Interviewer: The target is a prophage protein from Enterobacteriaceae: MNSQSEPTIIINGTTLTDAQVMTLRCACSNFGSDLLENGLGNDESGKAMSAGYLARLRELDKLLHLHCKS

The starting antibody Fv, numbered sequentially along each chain, is: VH: EVQLVESGGGLVQPGGSLRLSCVASGLTSTNALMSWVRQAPGKGLEWVSAIYTLITVTYYSDSVKGRFTISRDSSMNTLYLQMDSLRVEDTAVYFCARSDLFYNSRTGSRIRVITYWGQGTLVTVSS VL: QSVVTQPPSVSAAPGQKVTISCSGGSFGDPSYHVSWYQQLPGTAPKLLIYDNSQRPSGIPDRFSGSKSGTSATLDITGLQTGDEADYYCGTFEKSSRRNVFGGGTKLTVL

Where do they meet?

Designer: The structures and binding effects here are all computed, not measured. The site covers a helical stretch of the target from Ser29 to Asn38, the following loop with Asn42, and helical Arg58 and Asp61. Heavy CDR-H2 lies against both helical patches, CDR-H1 touches target Leu36, and CDR-H3 and light CDR-L3 converge around target Glu37.

Interviewer: What do heavy I55E, R110Y and R112K do?

Designer: Predicted affinity is far lower, and no reliable pose emerges. Heavy Ile55 originally packs against target Gly32, Leu36 and Arg58, Arg110 hydrogen-bonds to target Asn38 and Asn42, and Arg112 forms a salt bridge with target Glu37. A charge beside leucine may be costly, but these replacements cannot be separated.

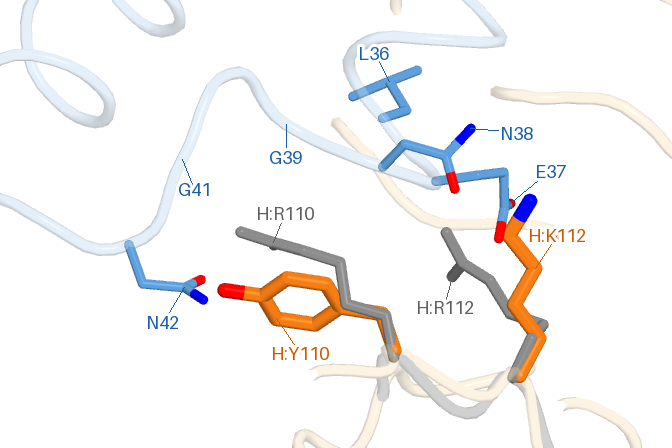
Heavy R110Y and R112K overlaid on the earlier pose near target Glu37, Asn38 and Asn42, with old side chains gray, new ones orange and target residues blue. In every panel, a dashed line is a polar contact in that particular model; the text follows the consensus of the predictions, so the two can differ.

Interviewer: And heavy L33F with Y103H?

Designer: This variant ranks lower than the start. Histidine keeps heavy Tyr103's hydrogen bond and packing with target Asn42, while position 33 loses its marginal touch on target Glu37. Light Lys94's bond to target Asn38 and heavy Asn31's packing on target Leu36 disappear, perhaps because the loops shift.

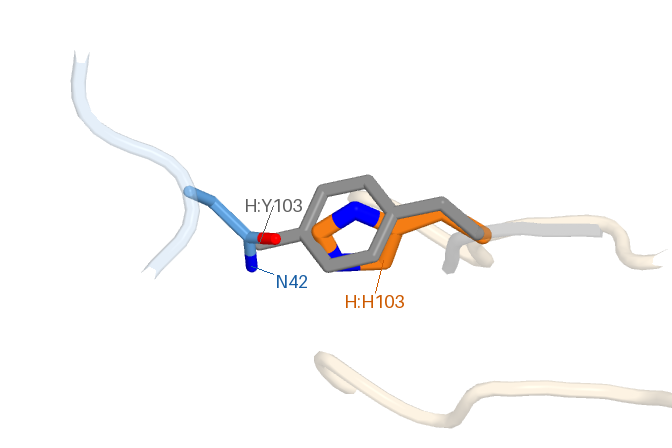
Heavy Y103H beside target Asn42.

Interviewer: How about heavy T56S and R106V?

Designer: They are expected to enhance affinity, making this the best design so far. Serine retains threonine's hydroxyl and both backbone and side-chain hydrogen bonds to target Asp61. Position 106 has no lasting contact either way, and heavy Ile55 leaves target Arg58, so the contacts don't explain the gain.

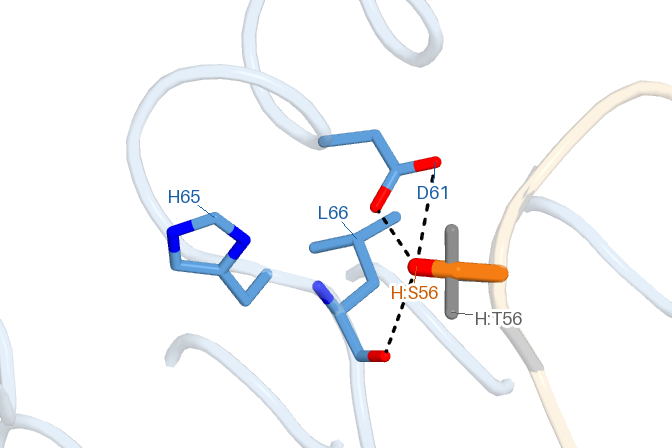
Heavy T56S with target Asp61, His65 and Leu66.

Interviewer: On that background, what about heavy L54A, V57T and N104S?

Designer: Predicted affinity is lower. Alanine still touches target Leu36, but loses the packing against target Leu54 and the backbone bond to target Arg58. Heavy Thr57 hydrogen-bonds to target Ser29, where valine only packed, and position 104 stays out of contact. Heavy Asn31 and Arg110 also lose their original hydrogen bonds, which new contacts apparently fail to offset.

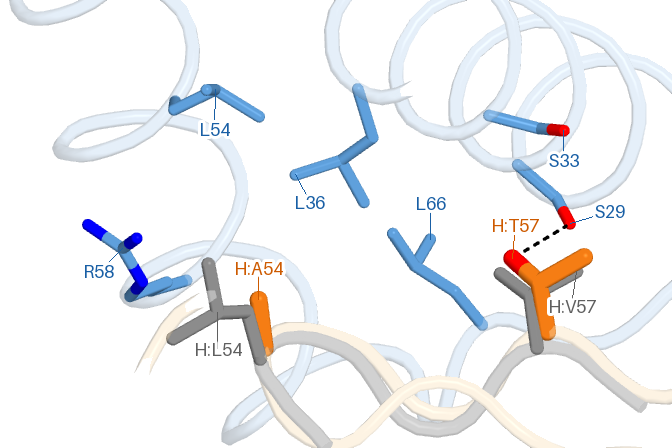
Heavy L54A and V57T near target Ser29, Leu36, Leu54 and Arg58.

Interviewer: What follows from heavy Y52W, Y103L and G108V?

Designer: The variant ranks far lower, with no dependable pose. Heavy Tyr52 normally packs against target Ser33, Leu36 and Glu37 and hydrogen-bonds to that glutamate; tryptophan is bulkier and lacks the hydroxyl. Leucine cannot reproduce heavy Tyr103's bond to target Asn42, while Gly108 had no steady contact.

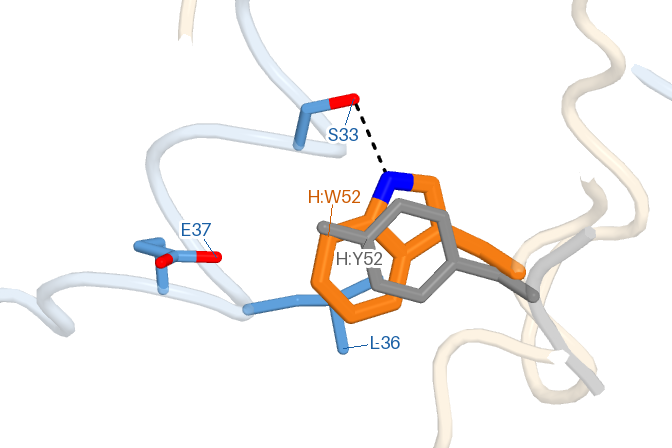
Heavy Y52W with target Ser33, Leu36 and Glu37.

Interviewer: And heavy Y52R plus R112H?

Designer: These are expected to reduce affinity sharply, and the pose is uncertain. Both alter partners of target Glu37. Arginine lacks tyrosine's aromatic ring, and mostly neutral histidine is probably a poor substitute in a salt bridge.

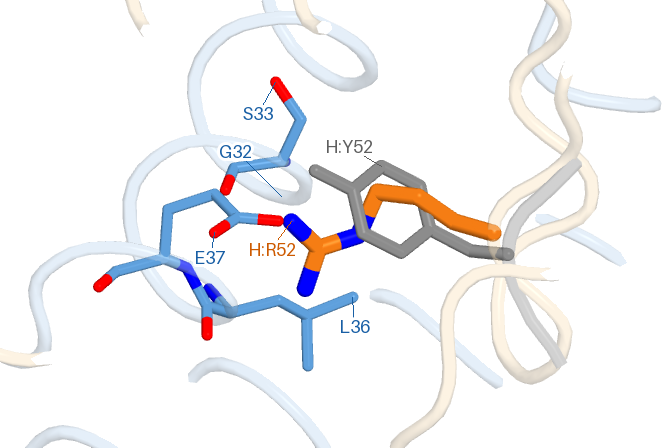
Heavy Y52R overlaid on the earlier pose near target Ser33, Leu36 and Glu37.

Interviewer: How does heavy L54A fare with F102I?

Designer: It ranks below the best design so far. Position 102 makes no stable contact before or after. Alanine again gives up target Leu54 and the bond to target Arg58, although heavy Ile55 regains packing there. The repeated loss suggests leucine's reach matters.

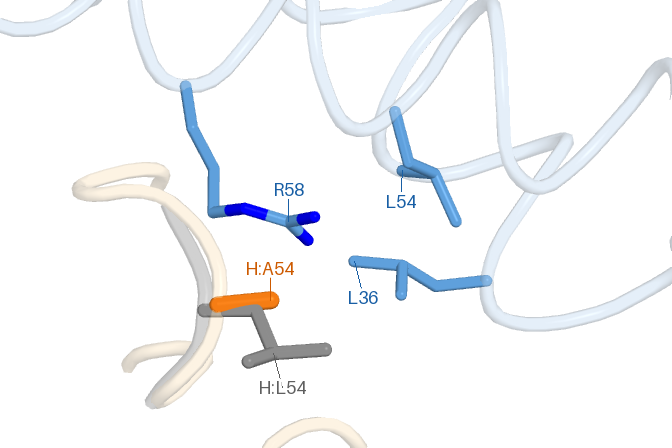
Heavy L54A with target Leu36, Leu54 and Arg58.

Interviewer: What about heavy Y52I and Y103W?

Designer: Predicted affinity is much lower, without a trustworthy pose. Isoleucine cannot hydrogen-bond to target Glu37 as tyrosine does, and tryptophan may fit poorly against target Asn42. Either could be responsible.

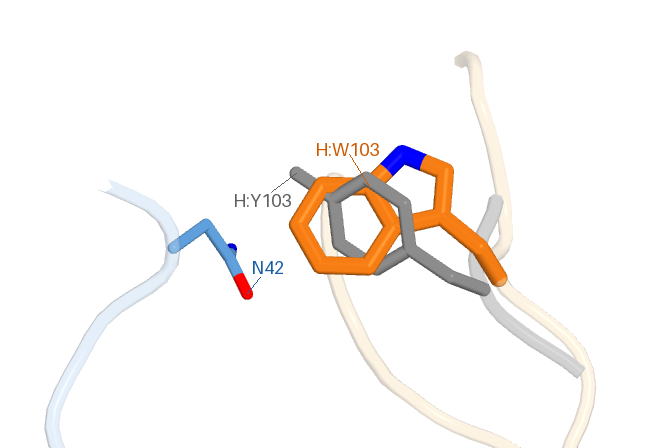
Heavy Y103W overlaid on the earlier pose beside target Asn42.

Interviewer: And heavy T53Y and R112Y with light R97Y?

Designer: That combination ranks far lower and has no settled placement. Heavy Thr53 only grazed target Arg58, but light Arg97 hydrogen-bonded to target Ser33 and packed against Glu37, heavy Arg112's salt-bridge partner. Removing both positive charges plausibly leaves that acid poorly compensated.

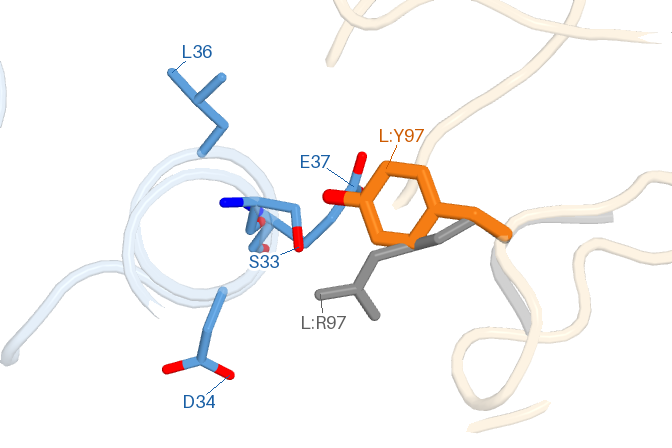
Light R97Y overlaid on the earlier pose near target Ser33, Asp34 and Glu37.

Interviewer: What comes of heavy S56R and Y103K with light R97E?

Designer: Expected affinity is far lower, and the complex cannot be modelled reliably. The hydroxyl serving target Asp61 and the ring against target Asn42 are both gone. Light Glu97 would also sit near target Asp34 and Glu37, probably causing repulsion.

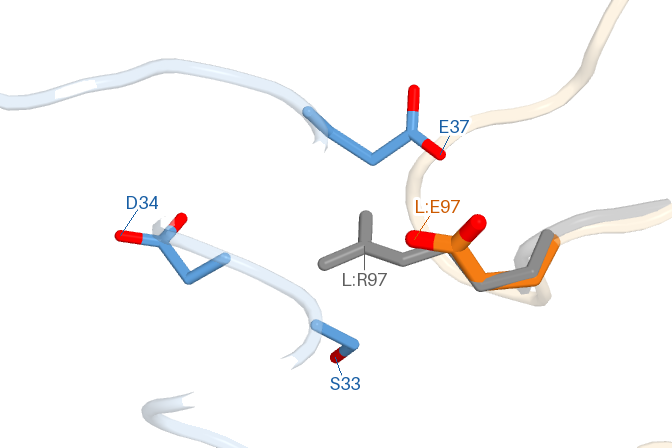
Light R97E overlaid on the earlier pose near target Ser33, Asp34 and Glu37.

Interviewer: How about heavy N31L and light F92L?

Designer: The pair is expected to reduce affinity. Heavy Asn31 packs on target Leu36 and hydrogen-bonds to its backbone, whereas leucine merely brushes it. Light Leu92 loses phenylalanine's packing on target Glu37. Side-chain bonds to target Ser33 and Asn38 also go, though heavy Arg72 gains a salt bridge with target Asp61.

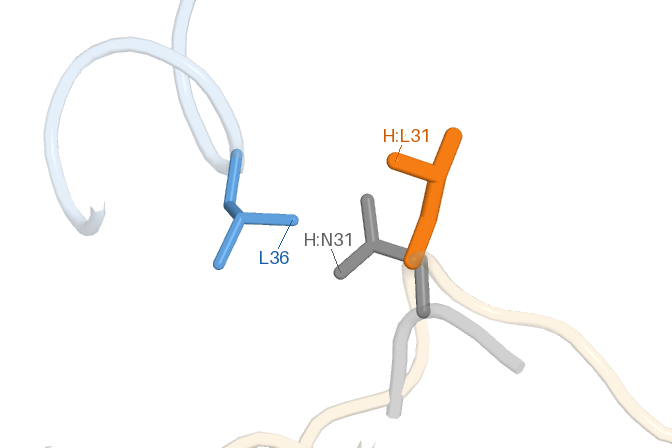
Heavy N31L beside target Leu36.

Interviewer: And heavy N31I with Y103G?

Designer: This ranks lower than the best design so far. Isoleucine likewise hardly reaches target Leu36, suggesting that position 31 needs its polar amide. Glycine abandons target Asn42, and backbone bonds to target Asn38 and Arg58 are lost too.

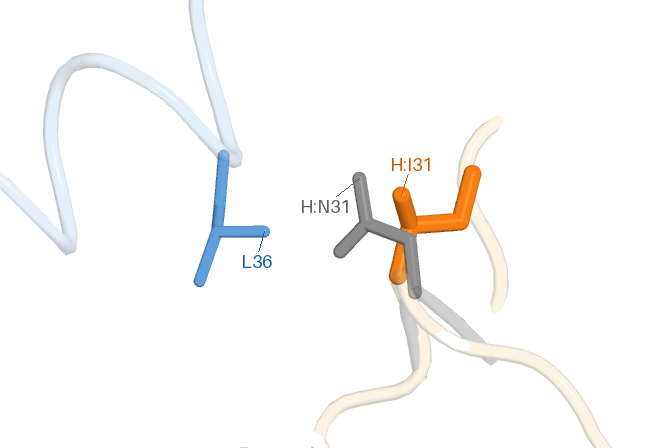
Heavy N31I beside target Leu36.

Interviewer: What do heavy Y52W and light R97N give?

Designer: A far lower predicted affinity and no credible pose. Both original residues contact target Ser33 and Glu37. Tryptophan may crowd that surface, while asparagine lacks arginine's length and charge.

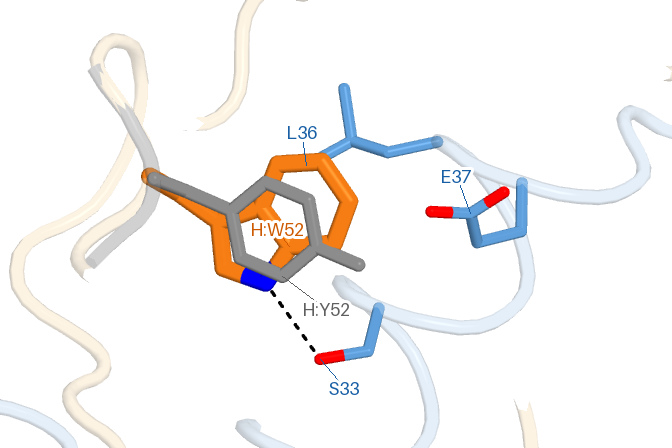
Heavy Y52W against target Ser33, Leu36 and Glu37.

Interviewer: What about heavy L54P and R110K?

Designer: Predicted affinity is lower. Lysine preserves arginine's contacts with target Asn38 and Asn42. Proline, like alanine, keeps target Leu36 but loses target Leu54 and the bond to Arg58, making it the likelier cause.

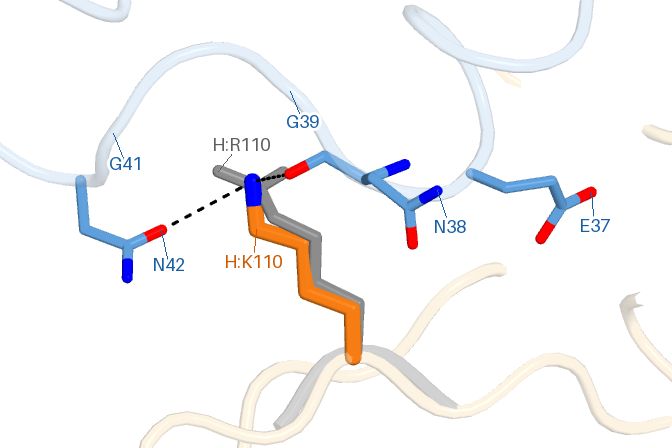
Heavy R110K with target Asn38 and Asn42.

Interviewer: And heavy V57T and S109K with light N99W?

Designer: This variant ranks higher and becomes the best design so far. Threonine resembles valine in shape, but its hydroxyl turns packing on target Ser29 into a hydrogen bond. Heavy Ile55 gains packing against target Leu66, while the other replaced positions remain without steady contacts. V57T also appeared in a lower-ranking variant, so its own contribution is uncertain.

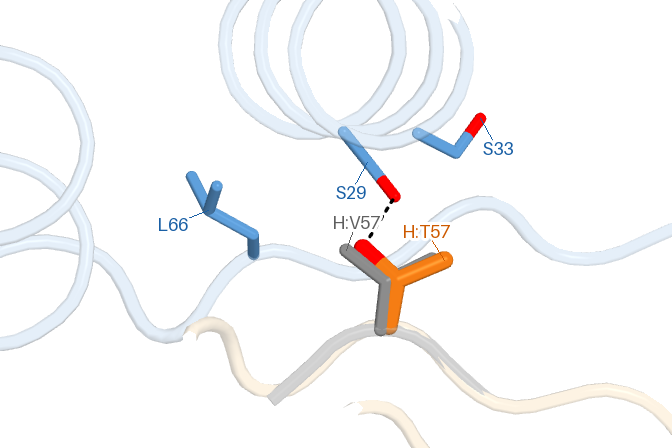
Heavy V57T with target Ser29, Ser33 and Leu66.

Interviewer: Which design is best overall?

Designer: That one, carrying heavy T56S, V57T, R106V and S109K and light N99W. Its predicted affinity is higher than the start's, with moderate confidence in the interface.

Its sequence is: VH: EVQLVESGGGLVQPGGSLRLSCVASGLTSTNALMSWVRQAPGKGLEWVSAIYTLISTTYYSDSVKGRFTISRDSSMNTLYLQMDSLRVEDTAVYFCARSDLFYNSVTGKRIRVITYWGQGTLVTVSS VL: QSVVTQPPSVSAAPGQKVTISCSGGSFGDPSYHVSWYQQLPGTAPKLLIYDNSQRPSGIPDRFSGSKSGTSATLDITGLQTGDEADYYCGTFEKSSRRWVFGGGTKLTVL

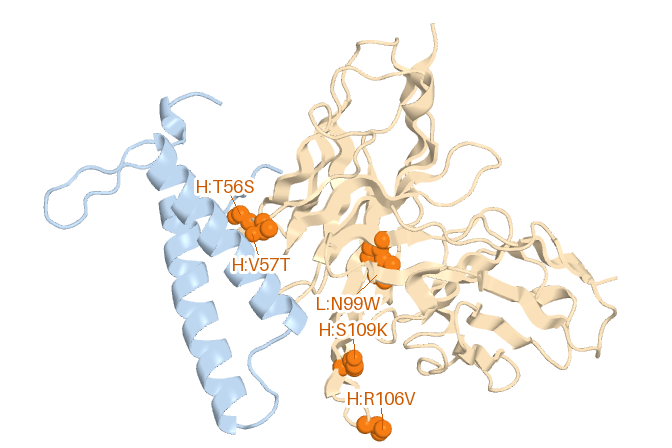
The final complex, with the target pale blue, the binder pale orange and replaced side chains as orange spheres.

Interviewer: What does this target want from a binder?

Designer: The predictions favor surrounding target Glu37 with heavy Tyr52, Leu101 and Arg112 and light Phe92 and Arg97, combining packing with positive charge. Target Leu36 suits hydrophobic heavy Leu54 and Ile55, with Asn31 bonding to its backbone. Small hydroxyl side chains at heavy 56 and 57 serve target Asp61 and Ser29, while heavy Tyr103 and Arg110 supply hydrogen bonds around target Asn38 and Asn42.

Because replacements came in groups, individual preferences are inferences. The predictions argue against shortening heavy Leu54, making heavy Asn31 hydrophobic, and above all replacing heavy Tyr52, heavy Arg112 or light Arg97: every variant altering one of those three ranks far lower.